A nanobody against UPF0102 protein DU000_09750

A tyrosine on a strand of the target, UPF0102 protein DU000_09750 from Pseudomonadota, offered both a ring to lie against and a hydroxyl for hydrogen bonding. Nearby lay an alanine-rich helix and a loop bearing a glycine and an asparagine. All structures and outcomes here were computed, with each effect inferred by comparing predicted interfaces, and nothing was measured.

Target sequence: MPAEHLTRGAAAEAAARAHLETHGLRWVASNVRYRHGELDLIMQQHDTLVFVEVRYRQSARYGGAIASVTPAKQARVRAAAAAYLQAQSAYQSMPCRFDVVAITGNDIEWLTGAF

Starting nanobody: QVQLQESGGGLVQAGGSLRLSCAASGSIADADFLTWYRQAPGKQREWVATMLGGGKIYYASSVEGRFTLSRDNAKNTVYLQMNSLKPEDTAVYYCNLVKDGKDYWGQGTQVTVSS

The two are predicted to dock like this:
Amino acid sequence: MPAEHLTRGAAAEAAARAHLETHGLRWVASNVRYRHGELDLIMQQHDTLVFVEVRYRQSARYGGAIASVTPAKQARVRAAAAAYLQAQSAYQSMPCRFDVVAITGNDIEWLTGAF
Amino acid sequence: QVQLQESGGGLVQAGGSLRLSCAASGSIADADFLTWYRQAPGKQREWVATMLGGGKIYYASSVEGRFTLSRDNAKNTVYLQMNSLKPEDTAVYYCNLVKDGKDYWGQGTQVTVSS
């Protein structure tokens, strides 16, 4: 079943990107794939490169956005980010952080530095 | 199972307006996302606009200020009002509904903007 992958995810990613842009972040790249993992969105806020994991969820809880990204997924995202930085000399010395954007039907929850 | 049918496309001169409709066979009131995409010949599908279940709306920068997304829950219909149309807006426009983790797509409606 190819589902999971992608029509639902595409709308959520587009909404997340647009939300972050209204808060002043600049889009860098989307859907960057490596053997080790995948980066949903890469954004830039001032001098910081921001790797954004986008999650669609039926309901939210306090802190729920981070709980939806398992430790295994966090490791894969960190590995993909490392590969991206190795390939992109412009960003290699830039501070980076990992954010989560969780979309829960009615709201977007944006957690900076989530992991 | 929800079925979607787009209508309202057609041929219009640049600067003109069209209103697209997307009629759903079931309730849209509890939808997670209501989205329009478009696809021009030879190009990849492009995100146009998304409404979240809570009513917040995001637009692609190429259409912001010209297009307005809305819905009528009583009629189970999503609308895209397209003003100040440009030849670059020529595409097949697709309605997408995400509900209960499932995607539903219409067959598309052709919009052609002549110079």

Numbering runs sequentially along each chain, without an antibody scheme. Initially, the nanobody's CDR1 met that tyrosine, Tyr56, and its CDR2 reached the target's Gly105–Asn106 loop. Framework residues lay along the helix, and CDR3 met the target's Arg8. Each candidate was made from the working design, the best so far, and compared with it.

The first candidate combined F33Y, G53L and Y58A. In CDR1, Phe33 had rested on the target's Ala11, Ala12, Tyr56 and Ile103. In CDR2, Gly53 had shared a backbone hydrogen bond with target Gly105, while Tyr58 had covered target Ala18, His19 and Ile108 and hydrogen-bonded to the histidine. The calculation strongly disfavored the combination. No reliable pose emerged, and no single substitution could be blamed.

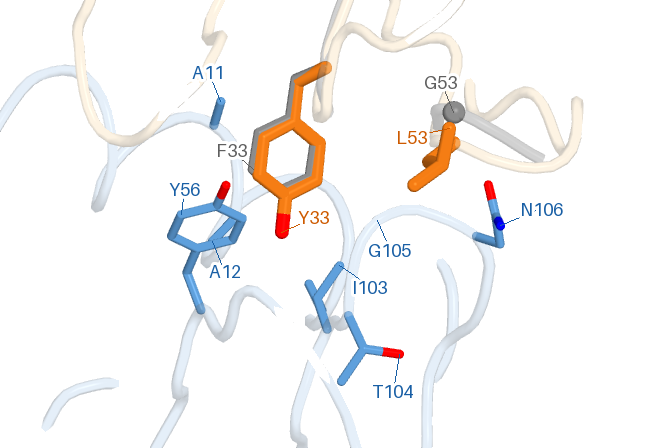
F33Y and G53L overlaid on the earlier pose near target Ala11, Tyr56 and Gly105, with old side chains gray, new ones orange and target residues blue. These views use one predicted model apiece and draw its polar contacts as dashes; a bond that most other predictions lack is treated as absent in the text.

G53Y put a ring on the glycine position whose backbone had bonded to target Gly105. It was favored and became the working design. Tyr53 lay against the target's Gln58 and Gly105, probably covering surface that glycine left bare. Elsewhere, the backbones of binder Asp30 and Lys56 gained hydrogen bonds to target Gln58 and Asn106, respectively, while binder Phe33 left target Ile103 and binder Tyr37 lost its bond to target Ala11.

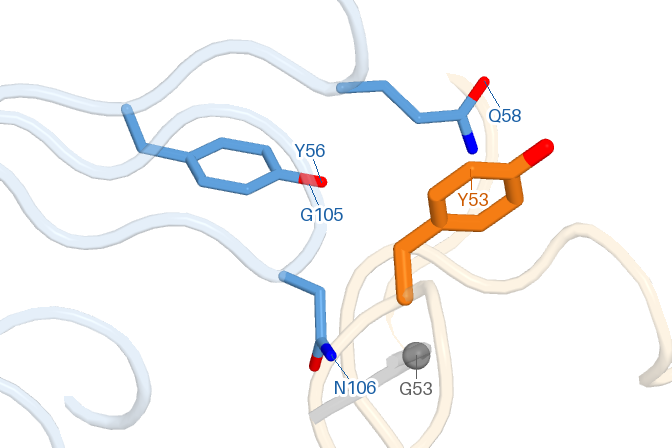
G53Y near target Tyr56, Gln58 and Gly105.

Y58M replaced the binder tyrosine that now spanned target Ala15, Ala18, His19 and Ile108. The calculation was indifferent, so tyrosine stayed. Methionine covered the same residues without the hydrogen bond to His19, suggesting that this bond was dispensable.

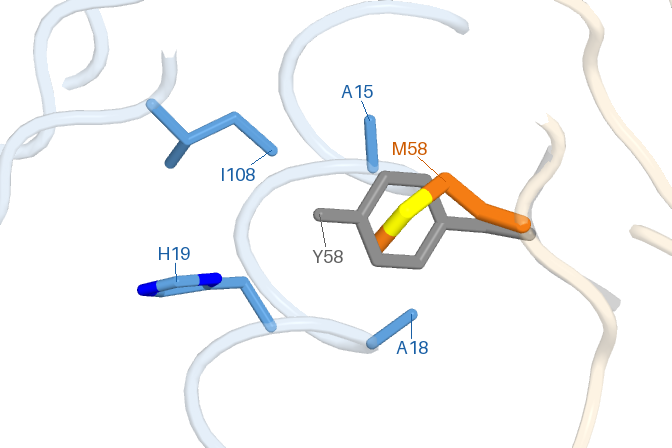
Y58M beside target Ala15, Ala18, His19 and Ile108.

G54L enlarged a CDR2 glycine that only grazed target Asn106. This candidate was disfavored and dropped. Leucine rested on Asn106 and formed a backbone hydrogen bond to it, so the contacts did not explain the result.

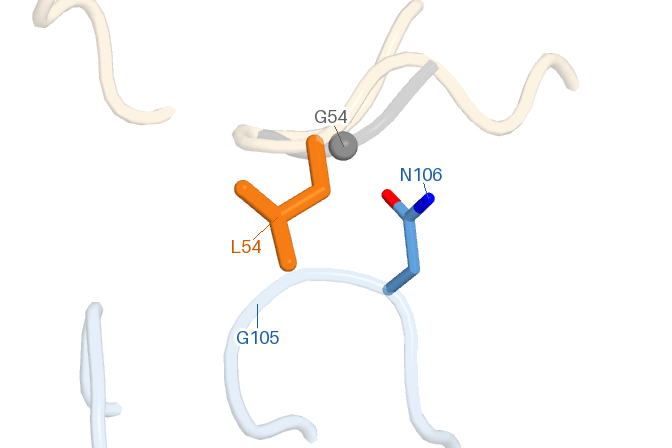
G54L beside target Gly105 and Asn106.

D32T, F33L and Y53F came together. In CDR1, Asp32 had hydrogen-bonded to target Tyr56 and Gln58, and Phe33 had lain on target Ala11, Ala12 and Tyr56; binder Tyr53 had covered target Gln58 and Gly105. The set was heavily disfavored, with no dependable pose. Losing a carboxylate, a ring or a hydroxyl could each have contributed.

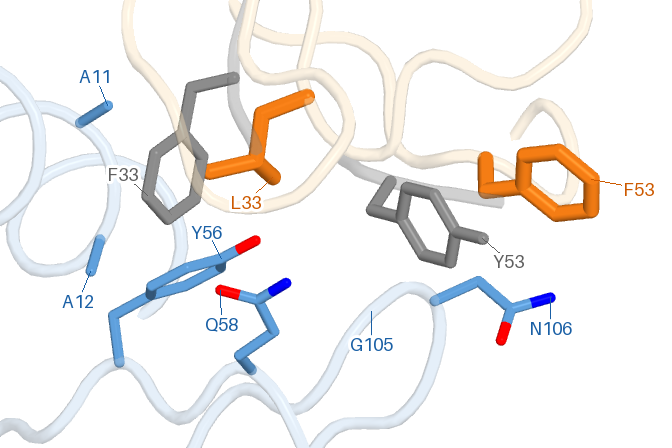
F33L and Y53F near target Ala11, Tyr56, Gln58 and Gly105.

Another candidate joined G54L, I57V and Y58M in CDR2. Gly54 had brushed target Asn106, Ile57 had no lasting contact, and Tyr58 had bridged the target's helix and Ile108. The calculation favored this trio, and all three were carried forward. Leu54 lay on target Gly105 and Asn106, bonding to the latter through its backbone; Met58 kept the bridge, and Val57 made no steady contact. Binder Asp30 and Asp103 lost hydrogen bonds. Since neither G54L nor Y58M had helped alone, the gain probably depended on the combination or on Val57, which was never isolated.

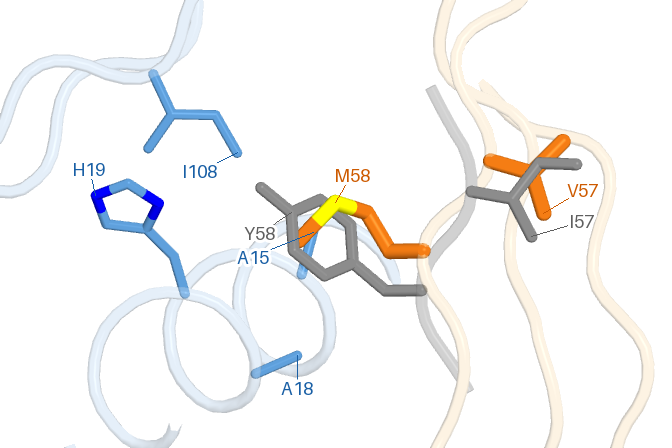
Y58M and I57V with target Ala15, Ala18, His19 and Ile108.

M58Y restored tyrosine where methionine touched target Ala15, Ala18, His19 and Ile108. The reversal was disfavored. Tyrosine regained the bond to His19 but lost Ala15. Flexible methionine perhaps fitted better once Leu54 and Val57 were present, although the two side chains had tied earlier.

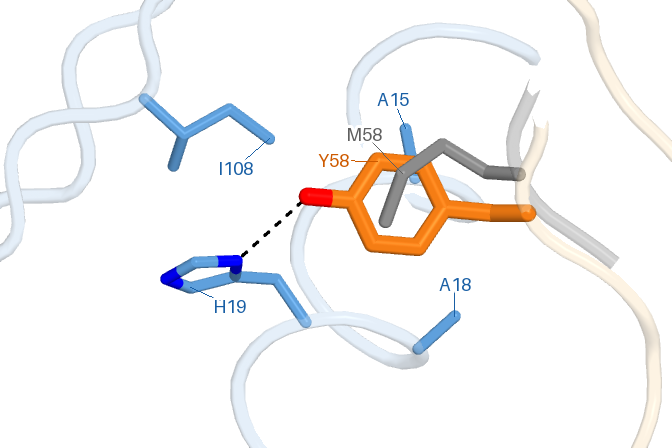
M58Y beside target Ala15, Ala18, His19 and Ile108.

Y53G removed the binder ring lying on target Gln58 and Gly105. It was disfavored by a wide margin. Glycine scarcely reached the target loop, and binder Asp32 lost its hydrogen bond to target Tyr56. The ring therefore seemed both to cover surface and to help position CDR1.

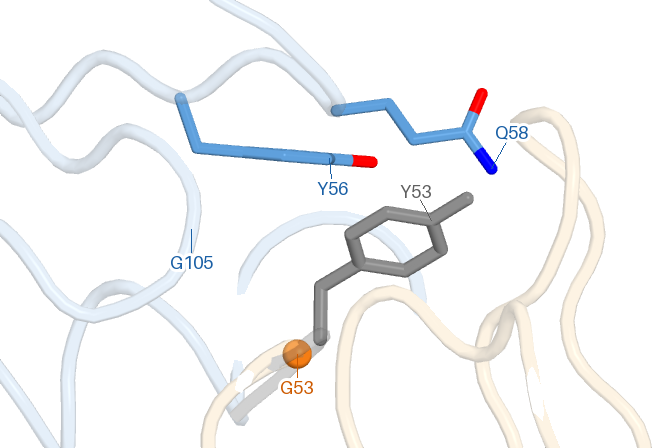
Y53G near target Tyr56, Gln58 and Gly105.

T50I altered a CDR2 threonine that skimmed target Ala11. The calculation showed no preference, and threonine remained. Isoleucine reached target Ala15, but framework Arg45 lost contact with target Leu6, possibly an even trade.

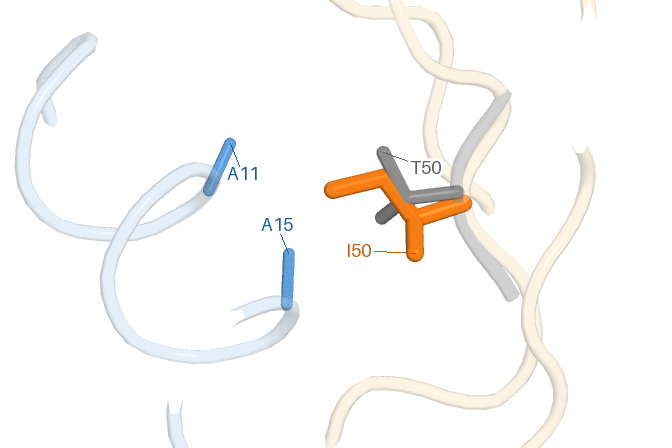
T50I near target Ala11 and Ala15.

D30L removed a CDR1 charge in glancing contact with target Gln58. It was neither favored nor disfavored, and was not kept. Leucine stayed just as peripheral, apparently with little to bury itself against.

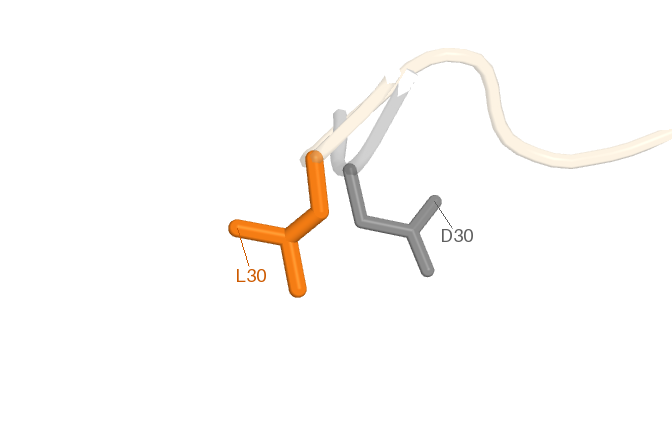
D30L, with no target residue near enough to draw.

T50L returned to the binder threonine at the edge of target Ala11. The result was a tie, leaving the working design unchanged. Leucine met target Ala14 and Ala15, so this position seemed to tolerate larger nonpolar groups without profiting from them.

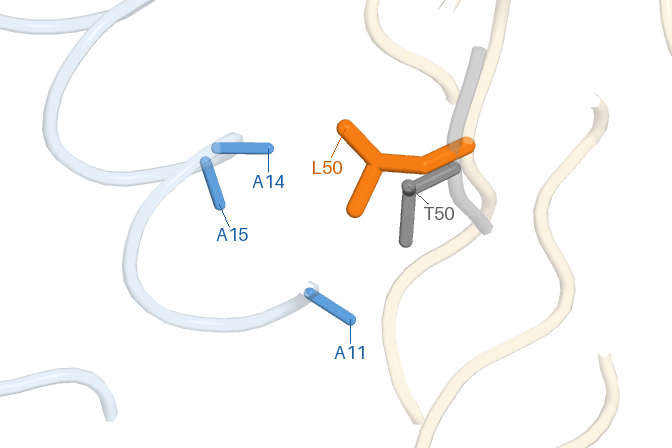
T50L near target Ala11, Ala14 and Ala15.

D32Y, F33K and M58W changed the binder aspartate bonded to target Tyr56 and Gln58, the phenylalanine on target Ala11, Ala12 and Tyr56, and the methionine between the helix and target Ile108. The calculation sharply disfavored them and gave no trustworthy pose. A charge on nonpolar surface or crowding by larger rings was plausible, but the causes could not be separated.

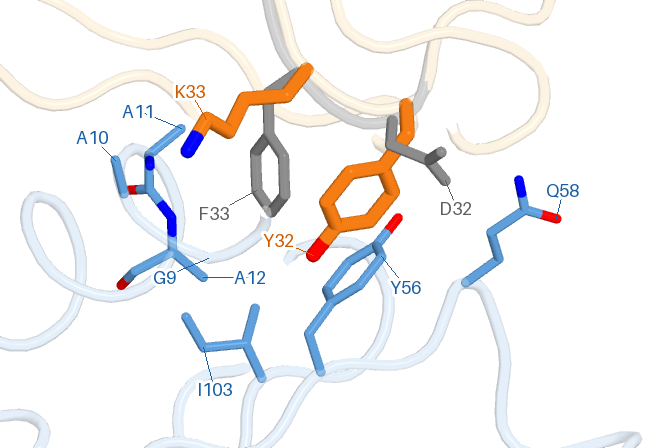
D32Y and F33K overlaid on the earlier pose near target Ala11, Ala12, Tyr56 and Gln58.

V98E introduced an acid in CDR3, where valine no longer held any steady contact. This substitution was favored and joined the working design. Glu98 rested on target Ala11 and hydrogen-bonded to its backbone. Amide groups near the start of a helix often lack partners, which probably made a carboxylate suitable here.

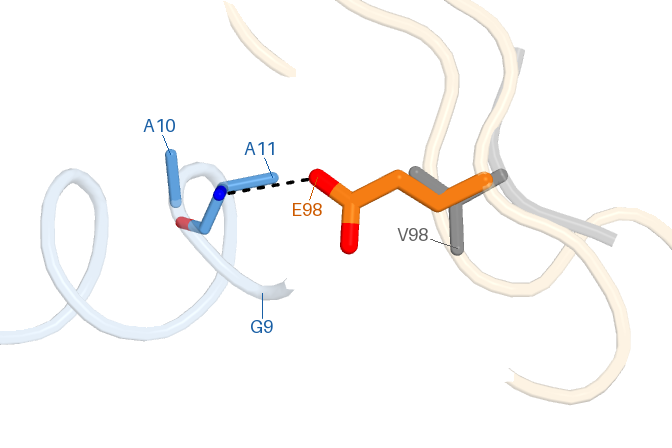
V98E beside target Gly9, Ala10 and Ala11.

K56H replaced the CDR2 lysine that lay along target Asn106 and bonded to it through the backbone. It was strongly disfavored, and no convincing pose was found. A short, rigid ring may have been unable to follow the lysine's path.

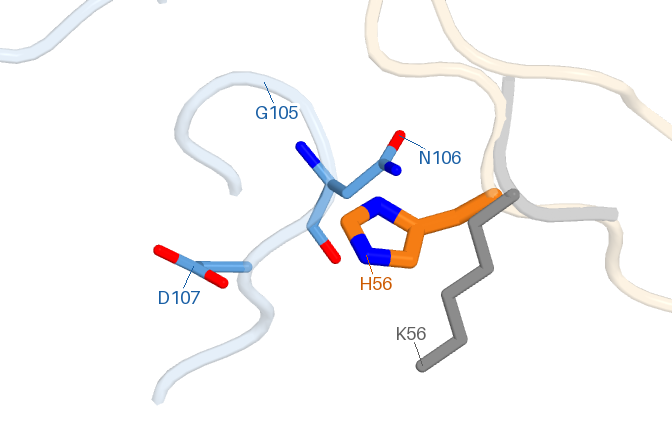
K56H overlaid on the earlier pose near target Gly105, Asn106 and Asp107.

D30N neutralized the binder aspartate at the fringe of target Gln58. The calculation registered no real change, so aspartate stayed. Asparagine made the same faint contact, suggesting that the charge mattered little.

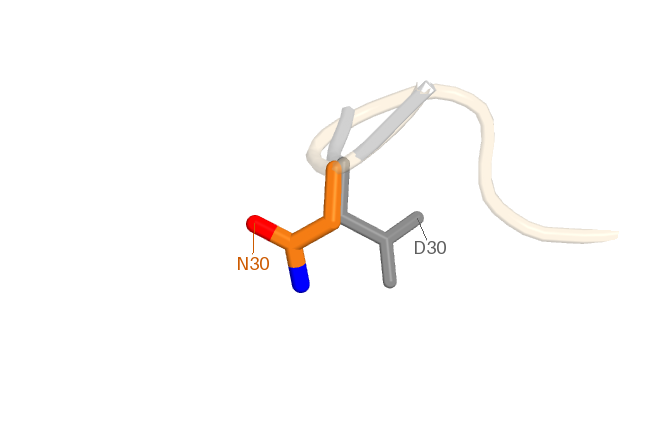
D30N, with no target residue within drawing range.

G55S added a side chain to the CDR2 glycine whose backbone bonded to target Asn106. The calculation disfavored it severely and settled on no credible pose. Glycine permits backbone angles that strain other residues, and this turn may have needed them.

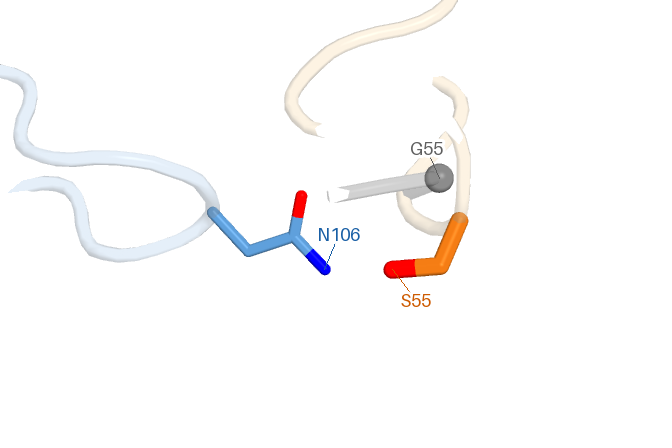
G55S overlaid on the earlier pose beside target Asn106.

D30E lengthened the binder acid that just reached target Gln58. It came out level and was set aside. Glutamate remained marginal, while binder Arg45 and Tyr53 lost contact with target Leu6 and Gly105, respectively.

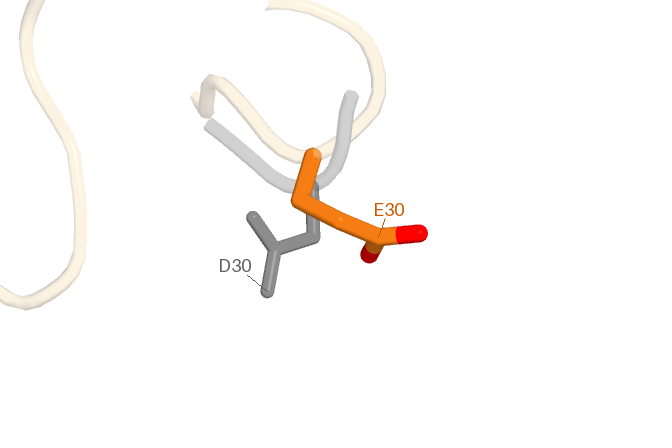
D30E, with no target residue close enough to show.

L54F exchanged the binder leucine on target Gly105 and Asn106 for an aromatic residue. It was heavily disfavored, leaving the pose uncertain. The ring was perhaps too bulky for a place that had accommodated glycine and leucine.

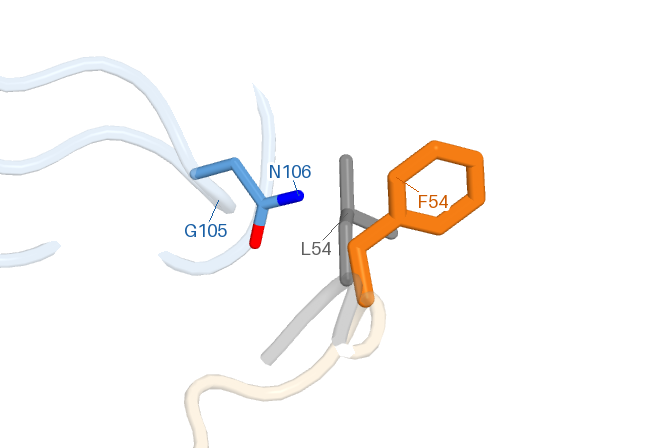
L54F overlaid on the earlier pose near target Gly105 and Asn106.

The best design overall carried G53Y, G54L, I57V, Y58M and V98E. The calculation favored it greatly over the start and predicted its interface with confidence.

Final nanobody: QVQLQESGGGLVQAGGSLRLSCAASGSIADADFLTWYRQAPGKQREWVATMLYLGKVMYASSVEGRFTLSRDNAKNTVYLQMNSLKPEDTAVYYCNLEKDGKDYWGQGTQVTVSS

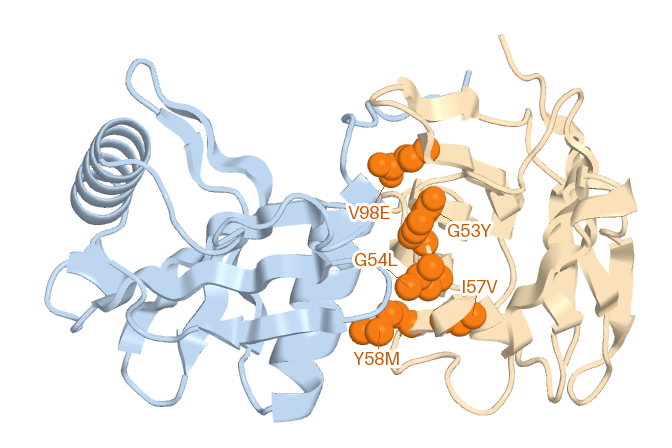
The final complex, with the target pale blue, the binder pale orange and side chains differing from the start as orange spheres.

The predictions favored a binder whose CDR2 followed the target's Gly105–Asn106 loop: a tyrosine at 53 reaching target Gln58, then Leu54, Gly55 and Lys56 offering backbone hydrogen bonds to Asn106. Leucine helped only as part of a set with Val57 and Met58, the flexible nonpolar side chain spanning target Ala15, His19 and Ile108. An acid at binder position 98 suited the backbone of target Ala11. Binder Asp32 and Phe33 supplied polar and aromatic partners for target Tyr56, though neither was tested alone, and framework Trp47 covered target Ala14 and Ala18. Binder positions 30 and 50 tolerated change without gain. The predictions argued against glycine at binder position 53, phenylalanine at 54, serine at 55 and histidine at 56, and against every combination tried that replaced Phe33.